Reading a nanobody interface, mutation by mutation

The target, a DUF6894 domain-containing protein from the Rhizobium/Agrobacterium group: MVKYFLNVDLKDGFIPDTEGLDFLNLERATAEVISGMRDIIVEHIQQGETLALRAISITDDAGHLISIVTLADAVNGFLPGIKVSGLG

The starting nanobody: QLQLVESGGGLVQPGGSLRLSCEASGFPVSTKTMYWYRQAPGKQRELVAFIDPEGSTGYADSVKGRFTISRDNAKNTVYLQMNSLRPEDTAIYYCAKGRLYDLRFSYYWGKGTPVTVSS

Folding the sequences together gives this model.
Amino acid sequence: MVKYFLNVDLKDGFIPDTEGLDFLNLERATAEVISGMRDIIVEHIQQGETLALRAISITDDAGHLISIVTLADAVNGFLPGIKVSGLG
Amino acid sequence: QLQLVESGGGLVQPGGSLRLSCEASGFPVSTKTMYWYRQAPGKQRELVAFIDPEGSTGYADSVKGRFTISRDNAKNTVYLQMNSLRPEDTAIYYCAKGRLYDLRFSYYWGKGTPVTVSS
């Protein structure tokens, strides 16, 4: 099992994850990040609100960047017929 | 409204067994990684076990082979079967999930259920 830190990159800011969460591996962490981002997208659409979220940066215990999951990554295949690229 | 309610803790002799339950409300347990943590007096919370949406599990070395995490999706409940209990397993046991809420990842914690292993 591996601890990853899920840092939130916003249009106008950044929220570091100081606690971390445990996952089997990176693939599982990425899947949960995508699921969480899709939940936020649905909520903002339902409320008619703009979304400040740009990406989630996955880092390890030492602060090394392991992966970035963008808003585009989360929406591709989630909203069929709508393609998003260059979000950010 | 999210809620995690642990139960099944108690006093047990060394070598005994307990099964903890964590009943969730407000989300399906099958869609998120669910965790068991424990906190002994004067110590930091430590991970015990987890189960992810695919059903894959992980365990702390100190409990591997003795504890088993499982879930029942129909009851929206996660379990921790604890066998061959030792005094060092004495702690408050917490159910948790990860969440992205208000643009922030954090654990969402239950209230905890105490387990005492003593002669």
């Amino acid at each position: 099992m591996v601890k990853y830190f899920l840092n939130v990159d916003l249009k106008d800011g950044f929220i570091p994850d100081t606690e971390g969460l445990d996952f089997l591996n990176l693939e599982r962490a990425t899947a949960e990040v995508i699921s969480g981002m899709r939940d936020i997208i649905v909520e903002h659409i339902q409320q008619g609100e703009t979304l400040a979220l740009r990406a989630i940066s996955i880092t390890d215990d030492a602060g090394h960047l392991i992966s970035i999951v963008t808003l585009a990554d989360a929406v591709n295949g989630f909203l069929p017929g709508i393609k998003v690229s260059g979000l950010g | 409204q999210l809620q995690l309610v642990e139960s099944g803790g108690g006093l047990v002799q060394p070598g005994g067994s307990l099964r903890l339950s964590c009943e969730a409300s407000g989300f399906p347990v099958s869609t998120k990684t669910m965790y068991w943590y424990r906190q002994a007096p004067g110590k930091q919370r430590e991970l015990v076990a987890f189960i992810d949406p695919e059903g894959s599990t992980g365990y702390a070395d100190s409990v591997k082979g003795r504890f088993t995490i499982s879930r029942d999706n129909a009851k929206n409940t996660v379990y921790l079967q604890m066998n061959s209990l030792r005094p060092e397993d004495t702690a408050i046991y917490y159910c948790a999930k990860g969440r992205l809420y208000d643009l922030r990842f954090s654990y969402y914690w239950g209230k905890g259920t105490p387990v005492t292993v003593s002669s």

On the target, the site joins a helical face carrying charged R28, E32 and D39 and nonpolar V33 and I40 to strands rich in hydrophobic residues, including L6, L10, I15 and L21. All structures and effects on binding here come from a computer model, not from measurement. Each trial mutates the template, the best nanobody so far, which changes only when a variant beats it.

Is binding better after S106P, at a CDR3 serine with no steady target contact? No, it is predicted to be worse. The variant cannot be placed reliably on the target. Proline restricts the backbone and may distort the loop between binder residues F105 and Y107.

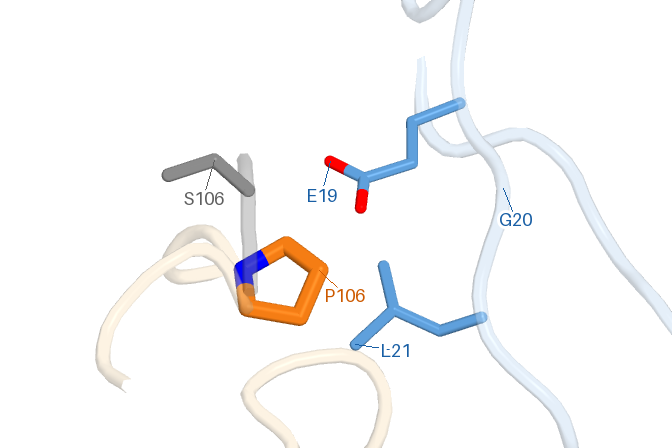
S106P near target E19, G20 and L21, with the old side chain gray, the new one orange and target residues blue. Each close-up shows one of several predicted models, with close polar atoms joined by dashes; a bond that most other predictions lack is treated as absent in the text.

Binder L100 rests on target G36, M37 and I40, and binder F105 on target L6, V33 and I56. Binder Y107 lies against target L21 and hydrogen-bonds to the D22 backbone. Do L100M, F105V and Y107N together weaken or strengthen binding? They weaken it in the model, leaving no dependable pose. Losing two aromatic rings probably costs hydrophobic contact, though no single mutation can be blamed.

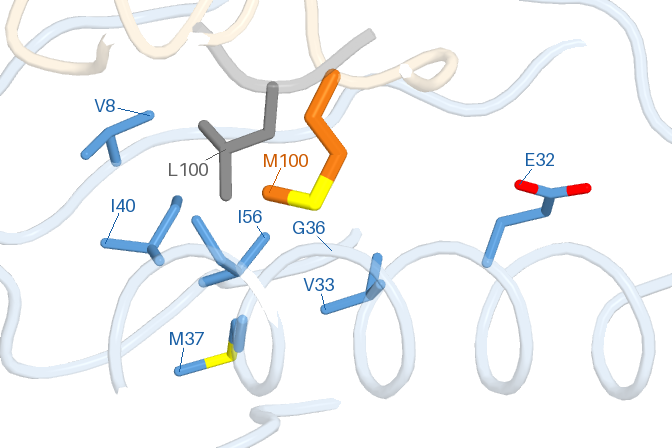
L100M beside target G36, M37 and I40.

What is the impact of T33K, Y59V and L103W? Binder T33 grazes target E32, Y59 has no steady partner, and L103 meets target L10 and I15. Predicted binding strength decreases. The pose is uncertain, so contacts cannot tell us which mutation is responsible.

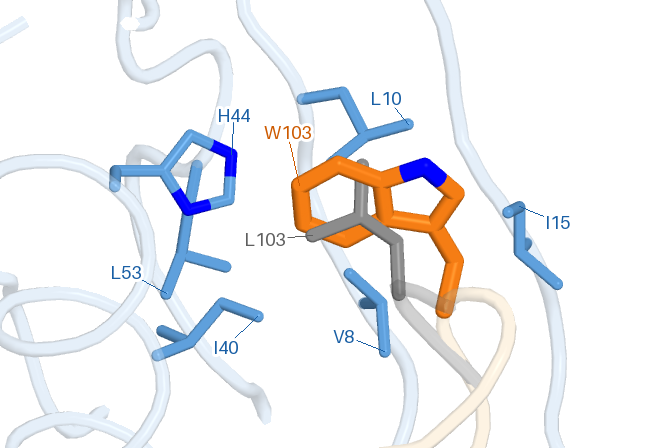
L103W among target V8, L10, I15 and I40.

Would you keep or drop S56Y, which replaces a CDR2 serine that just reaches target R28? Either way, predicted binding hardly shifts, and the template stays. The tyrosine finds no lasting contact, so its bulk seems to add nothing.

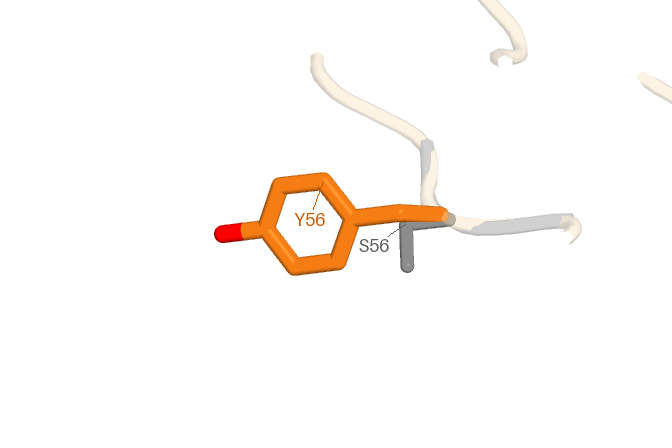
S56Y, with no target residue near enough to draw.

Would swapping the template for P53K help, given that this CDR2 proline has no steady target contact? No, it is a predicted setback, with no clear pose. The proline may shape the loop, or lysine may be unwelcome near the positive target R28.

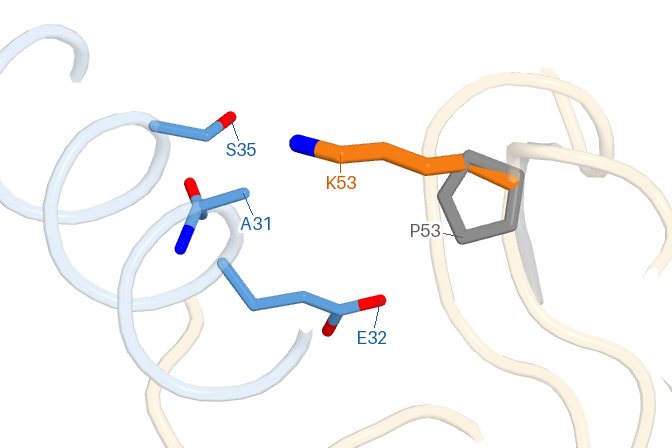
P53K near target A31, E32 and S35.

Binder Y35 brushes target F23, while binder D52 forms a salt bridge with target R28 and S56 lightly touches that arginine. Is binding better after Y35I, D52K and S56V? No, it is modelled as worse. No reliable pose emerges. Turning a salt bridge into a pair of like charges is the likeliest cost, although the other mutations may contribute.

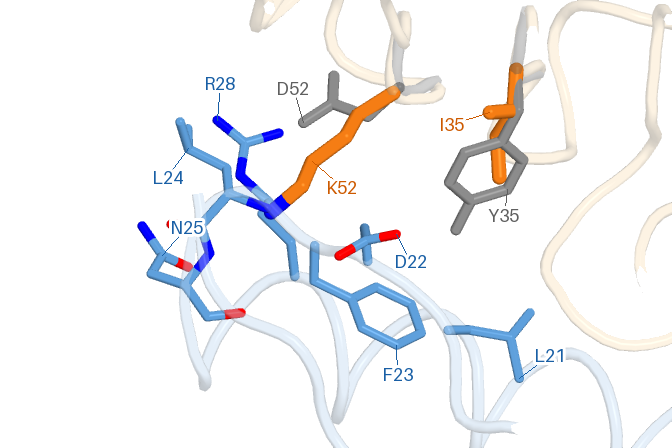
Y35I and D52K near target F23, L24 and R28.

Does E54D, at a CDR2 glutamate with no steady target partner, weaken or strengthen binding? Neither: the prediction is about level, and the template stays. The aspartate also sits free. Binder F50 loses contact with target L24, apparently at little cost.

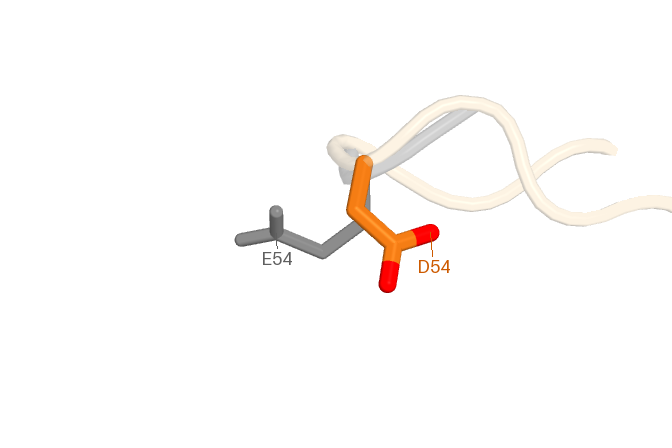
E54D, with no target residue close enough to show.

How does G58E affect binding, starting from a CDR2 glycine with no lasting target contact? Predicted binding strength increases, and E58 joins the template. The glutamate lies against target L24, which suggests that its methylene groups supply packing that glycine cannot.

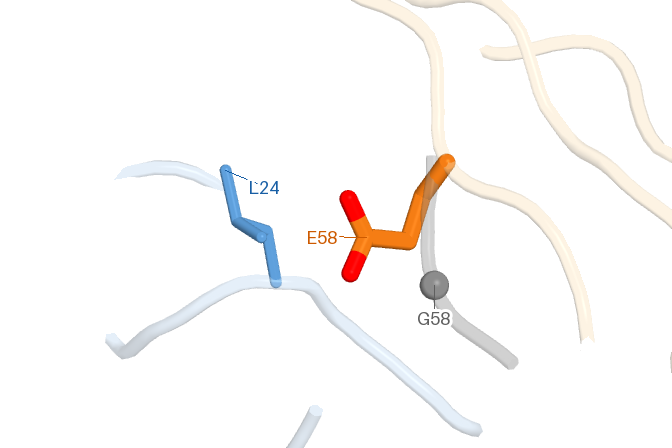
G58E beside target L24.

In this template, binder L100 contacts target G36, I40 and L53, binder R104 leans on target I15, and binder S106 skims target L21. Would you keep a variant with L100D, R104S and S106D? Drop it, as predicted binding suffers. Its placement is unresolved. Burying a charge where leucine sat is a plausible penalty, as is shortening the arginine, but the trial does not separate the three mutations.

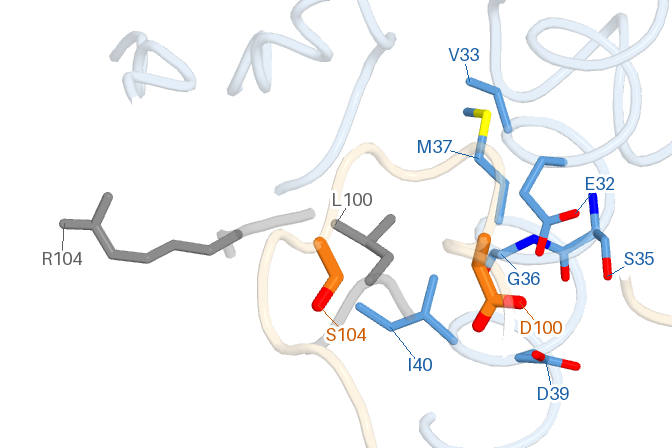
L100D and R104S, with target residues including G36, M37 and I40.

Would F105L improve on the template, whose CDR3 phenylalanine sits against target L6, V33 and G36? No, the model shows a setback and gives no trustworthy pose. Leucine is also hydrophobic, so this spot probably needs the size or flat shape of the ring.

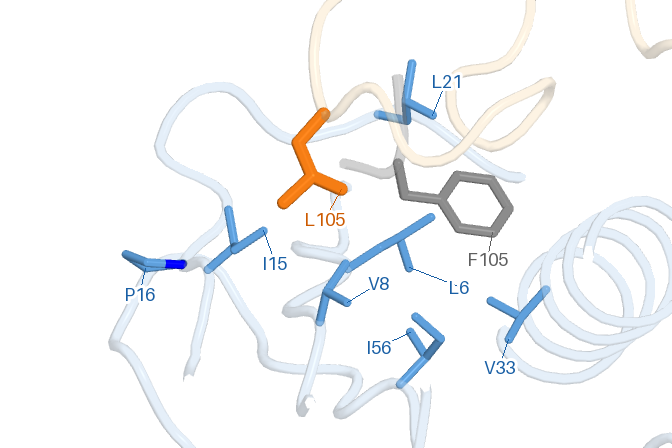
F105L among target L6, V33 and I56.

Is binding better when F105L comes with Y101M and S106D? Besides that same ring, these replace a tyrosine with no steady contact and the serine skimming target L21. No, it is predicted to be far worse, again without a settled pose. The drop exceeds that of F105L alone, suggesting that one or both added mutations do further harm.

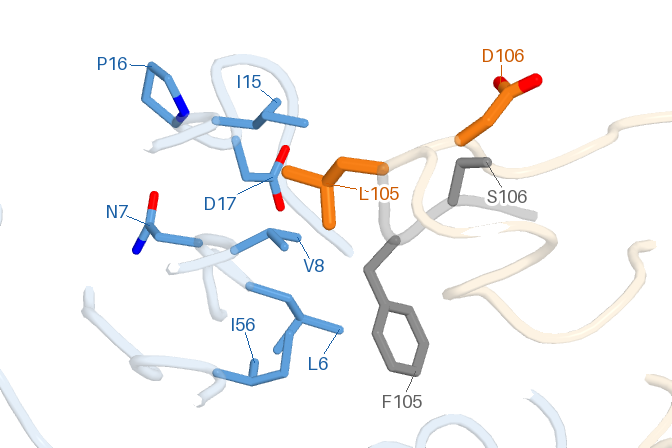
F105L and S106D near target L6, V8, I15 and D17.

Does S56D, at the serine on the edge of target R28, weaken or strengthen binding? It strengthens predicted binding greatly, and D56 joins E58 in the template. The aspartate forms a salt bridge with target R28 and presses against L24. Binder E54 now meets that arginine too, binder E58 reaches target M1, and the backbone of binder T33 hydrogen-bonds to target E32. Since tyrosine here made little difference, negative charge probably matters more than size.

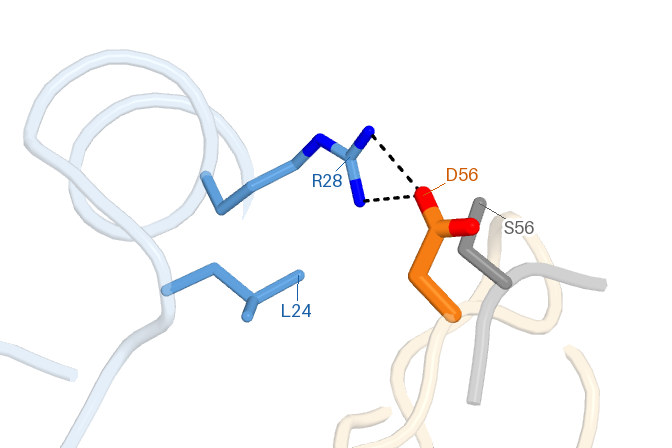
S56D beside target L24 and R28.

What does L103G do to binding, when this CDR3 leucine covers target L10 and I15? Computed binding strength decreases. Glycine only grazes target V8 and I15, and the nanobody shifts, with binder Y35 replacing T33 as hydrogen-bond partner to target E32. The new bonding apparently cannot repay the lost hydrophobic cover.

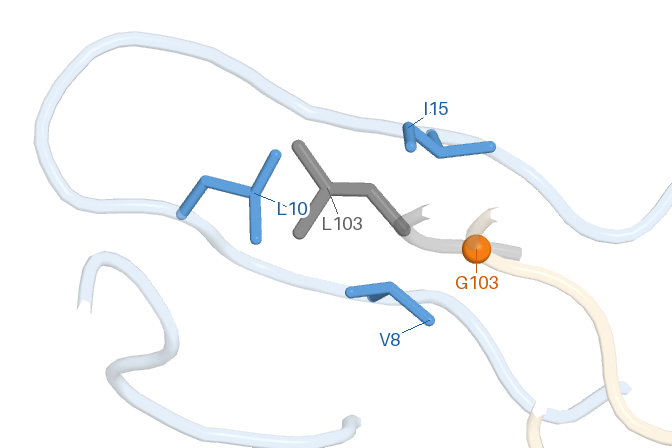
L103G near target V8, L10 and I15.

Would you keep Y107A, which replaces the tyrosine that lies on target L21 and bonds to the D22 backbone? Drop it, because binding is expected to suffer. Alanine scarcely reaches target E19 and L21, and binder Y37 loses a hydrogen bond to target D22. Binder Y35 picks up contact with target L21, but seemingly too little to replace the missing ring and its bond.

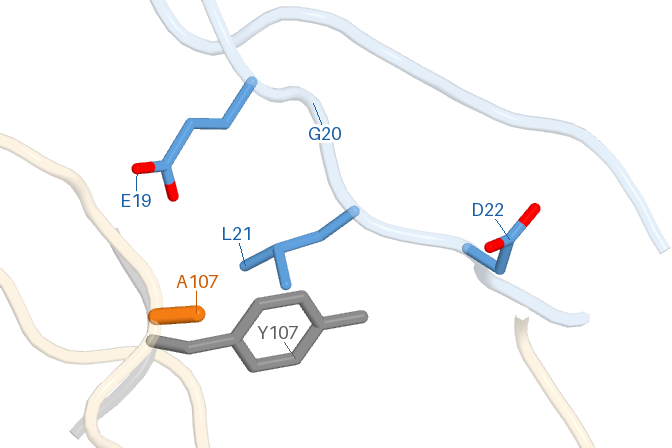
Y107A near target E19, L21 and D22.

Binder E54 touches target R28, binder D56 pairs with that arginine and meets target L24, and binder Y107 holds target L21 and D22. Would switching to E54D, D56S and Y107F be an improvement? No, it is a computed setback. The pose shifts and binder positions 54 and 56 lose their contacts, while F107 rests on target L21 and F23. Undoing the favorable S56D probably explains much of the loss, so this says little about F107 alone.

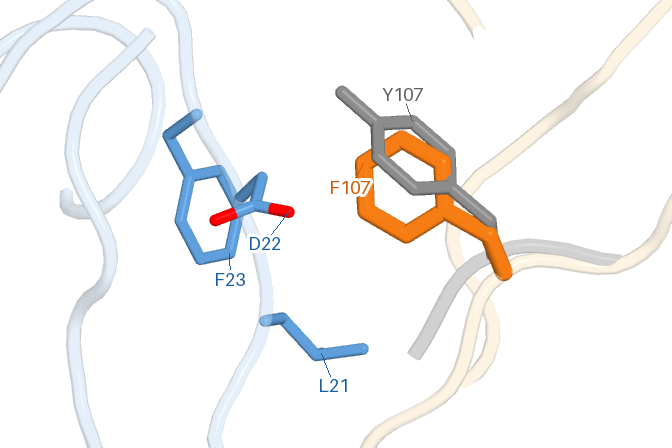
Y107F beside target L21, D22 and F23.

Binder Y59 brushes target M1, binder G98 just reaches target L21, and binder L103 covers target L10 and I15. Is binding better after Y59I, G98I and L103F? Yes, it is predicted to be better, and all three enter the template. I59 has no steady contact, but I98 fits against target L21, F23 and E32, and F103 spans target V8, L10 and I15. The pose shifts, bringing binder F50 onto target R28 and trading binder T33's hydrogen bonds to target E32 for one from binder Y35. Fuller hydrophobic packing is a likely reason, though the credit belongs to the set.

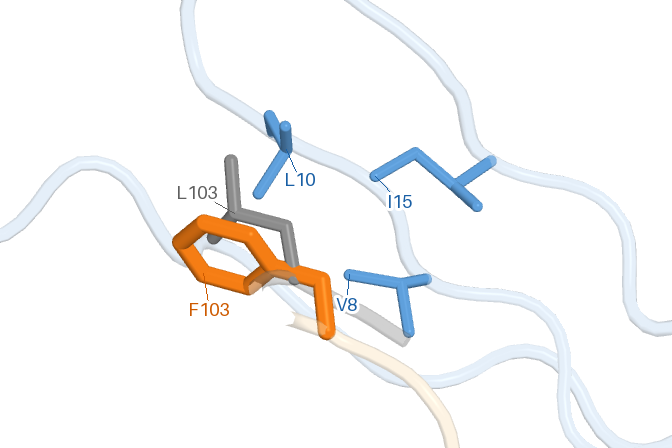
L103F beside target V8, L10 and I15.

The best design overall carries S56D, G58E, Y59I, G98I and L103F, and its confidently modelled interface ranks far above the start: QLQLVESGGGLVQPGGSLRLSCEASGFPVSTKTMYWYRQAPGKQRELVAFIDPEGDTEIADSVKGRFTISRDNAKNTVYLQMNSLRPEDTAIYYCAKIRLYDFRFSYYWGKGTPVTVSS

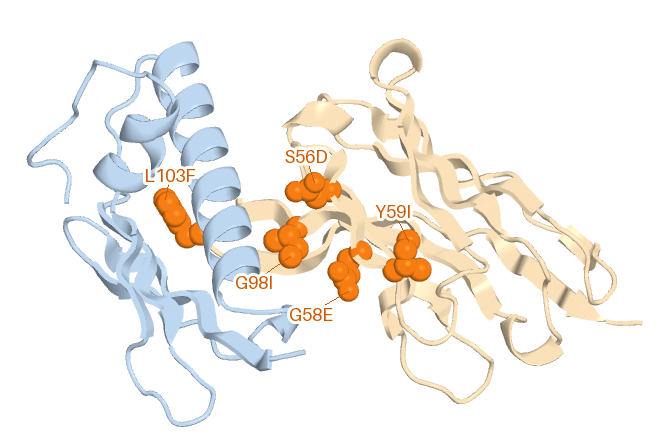
The whole final complex, with the target pale blue, the binder pale orange and side chains that differ from the start as orange spheres.

Against this target, the predictions favor large hydrophobic side chains in CDR3. Single mutations support phenylalanine at 105 against target L6 and V33, a substantial nonpolar residue at 103 over target L10 and I15, and tyrosine at 107 on target L21. Combined mutations also point to leucine at 100 by target G36 and I40, and isoleucine at 98 by target L21 and F23.

Around that core, they favor an acidic CDR2, with binder D52 paired to target R28 and binder E58 against target L24. Aspartate at 56 brings the largest predicted gain, although its salt bridge is not among the final pose's main contacts. In CDR1, binder K32 pairs with target D39 in both the starting and final models but is never varied. The predictions argue against shrinking the CDR3 anchors, placing proline at 106 or lysine at 53 and, less certainly, putting a charge at 100 or reversing the one at 52.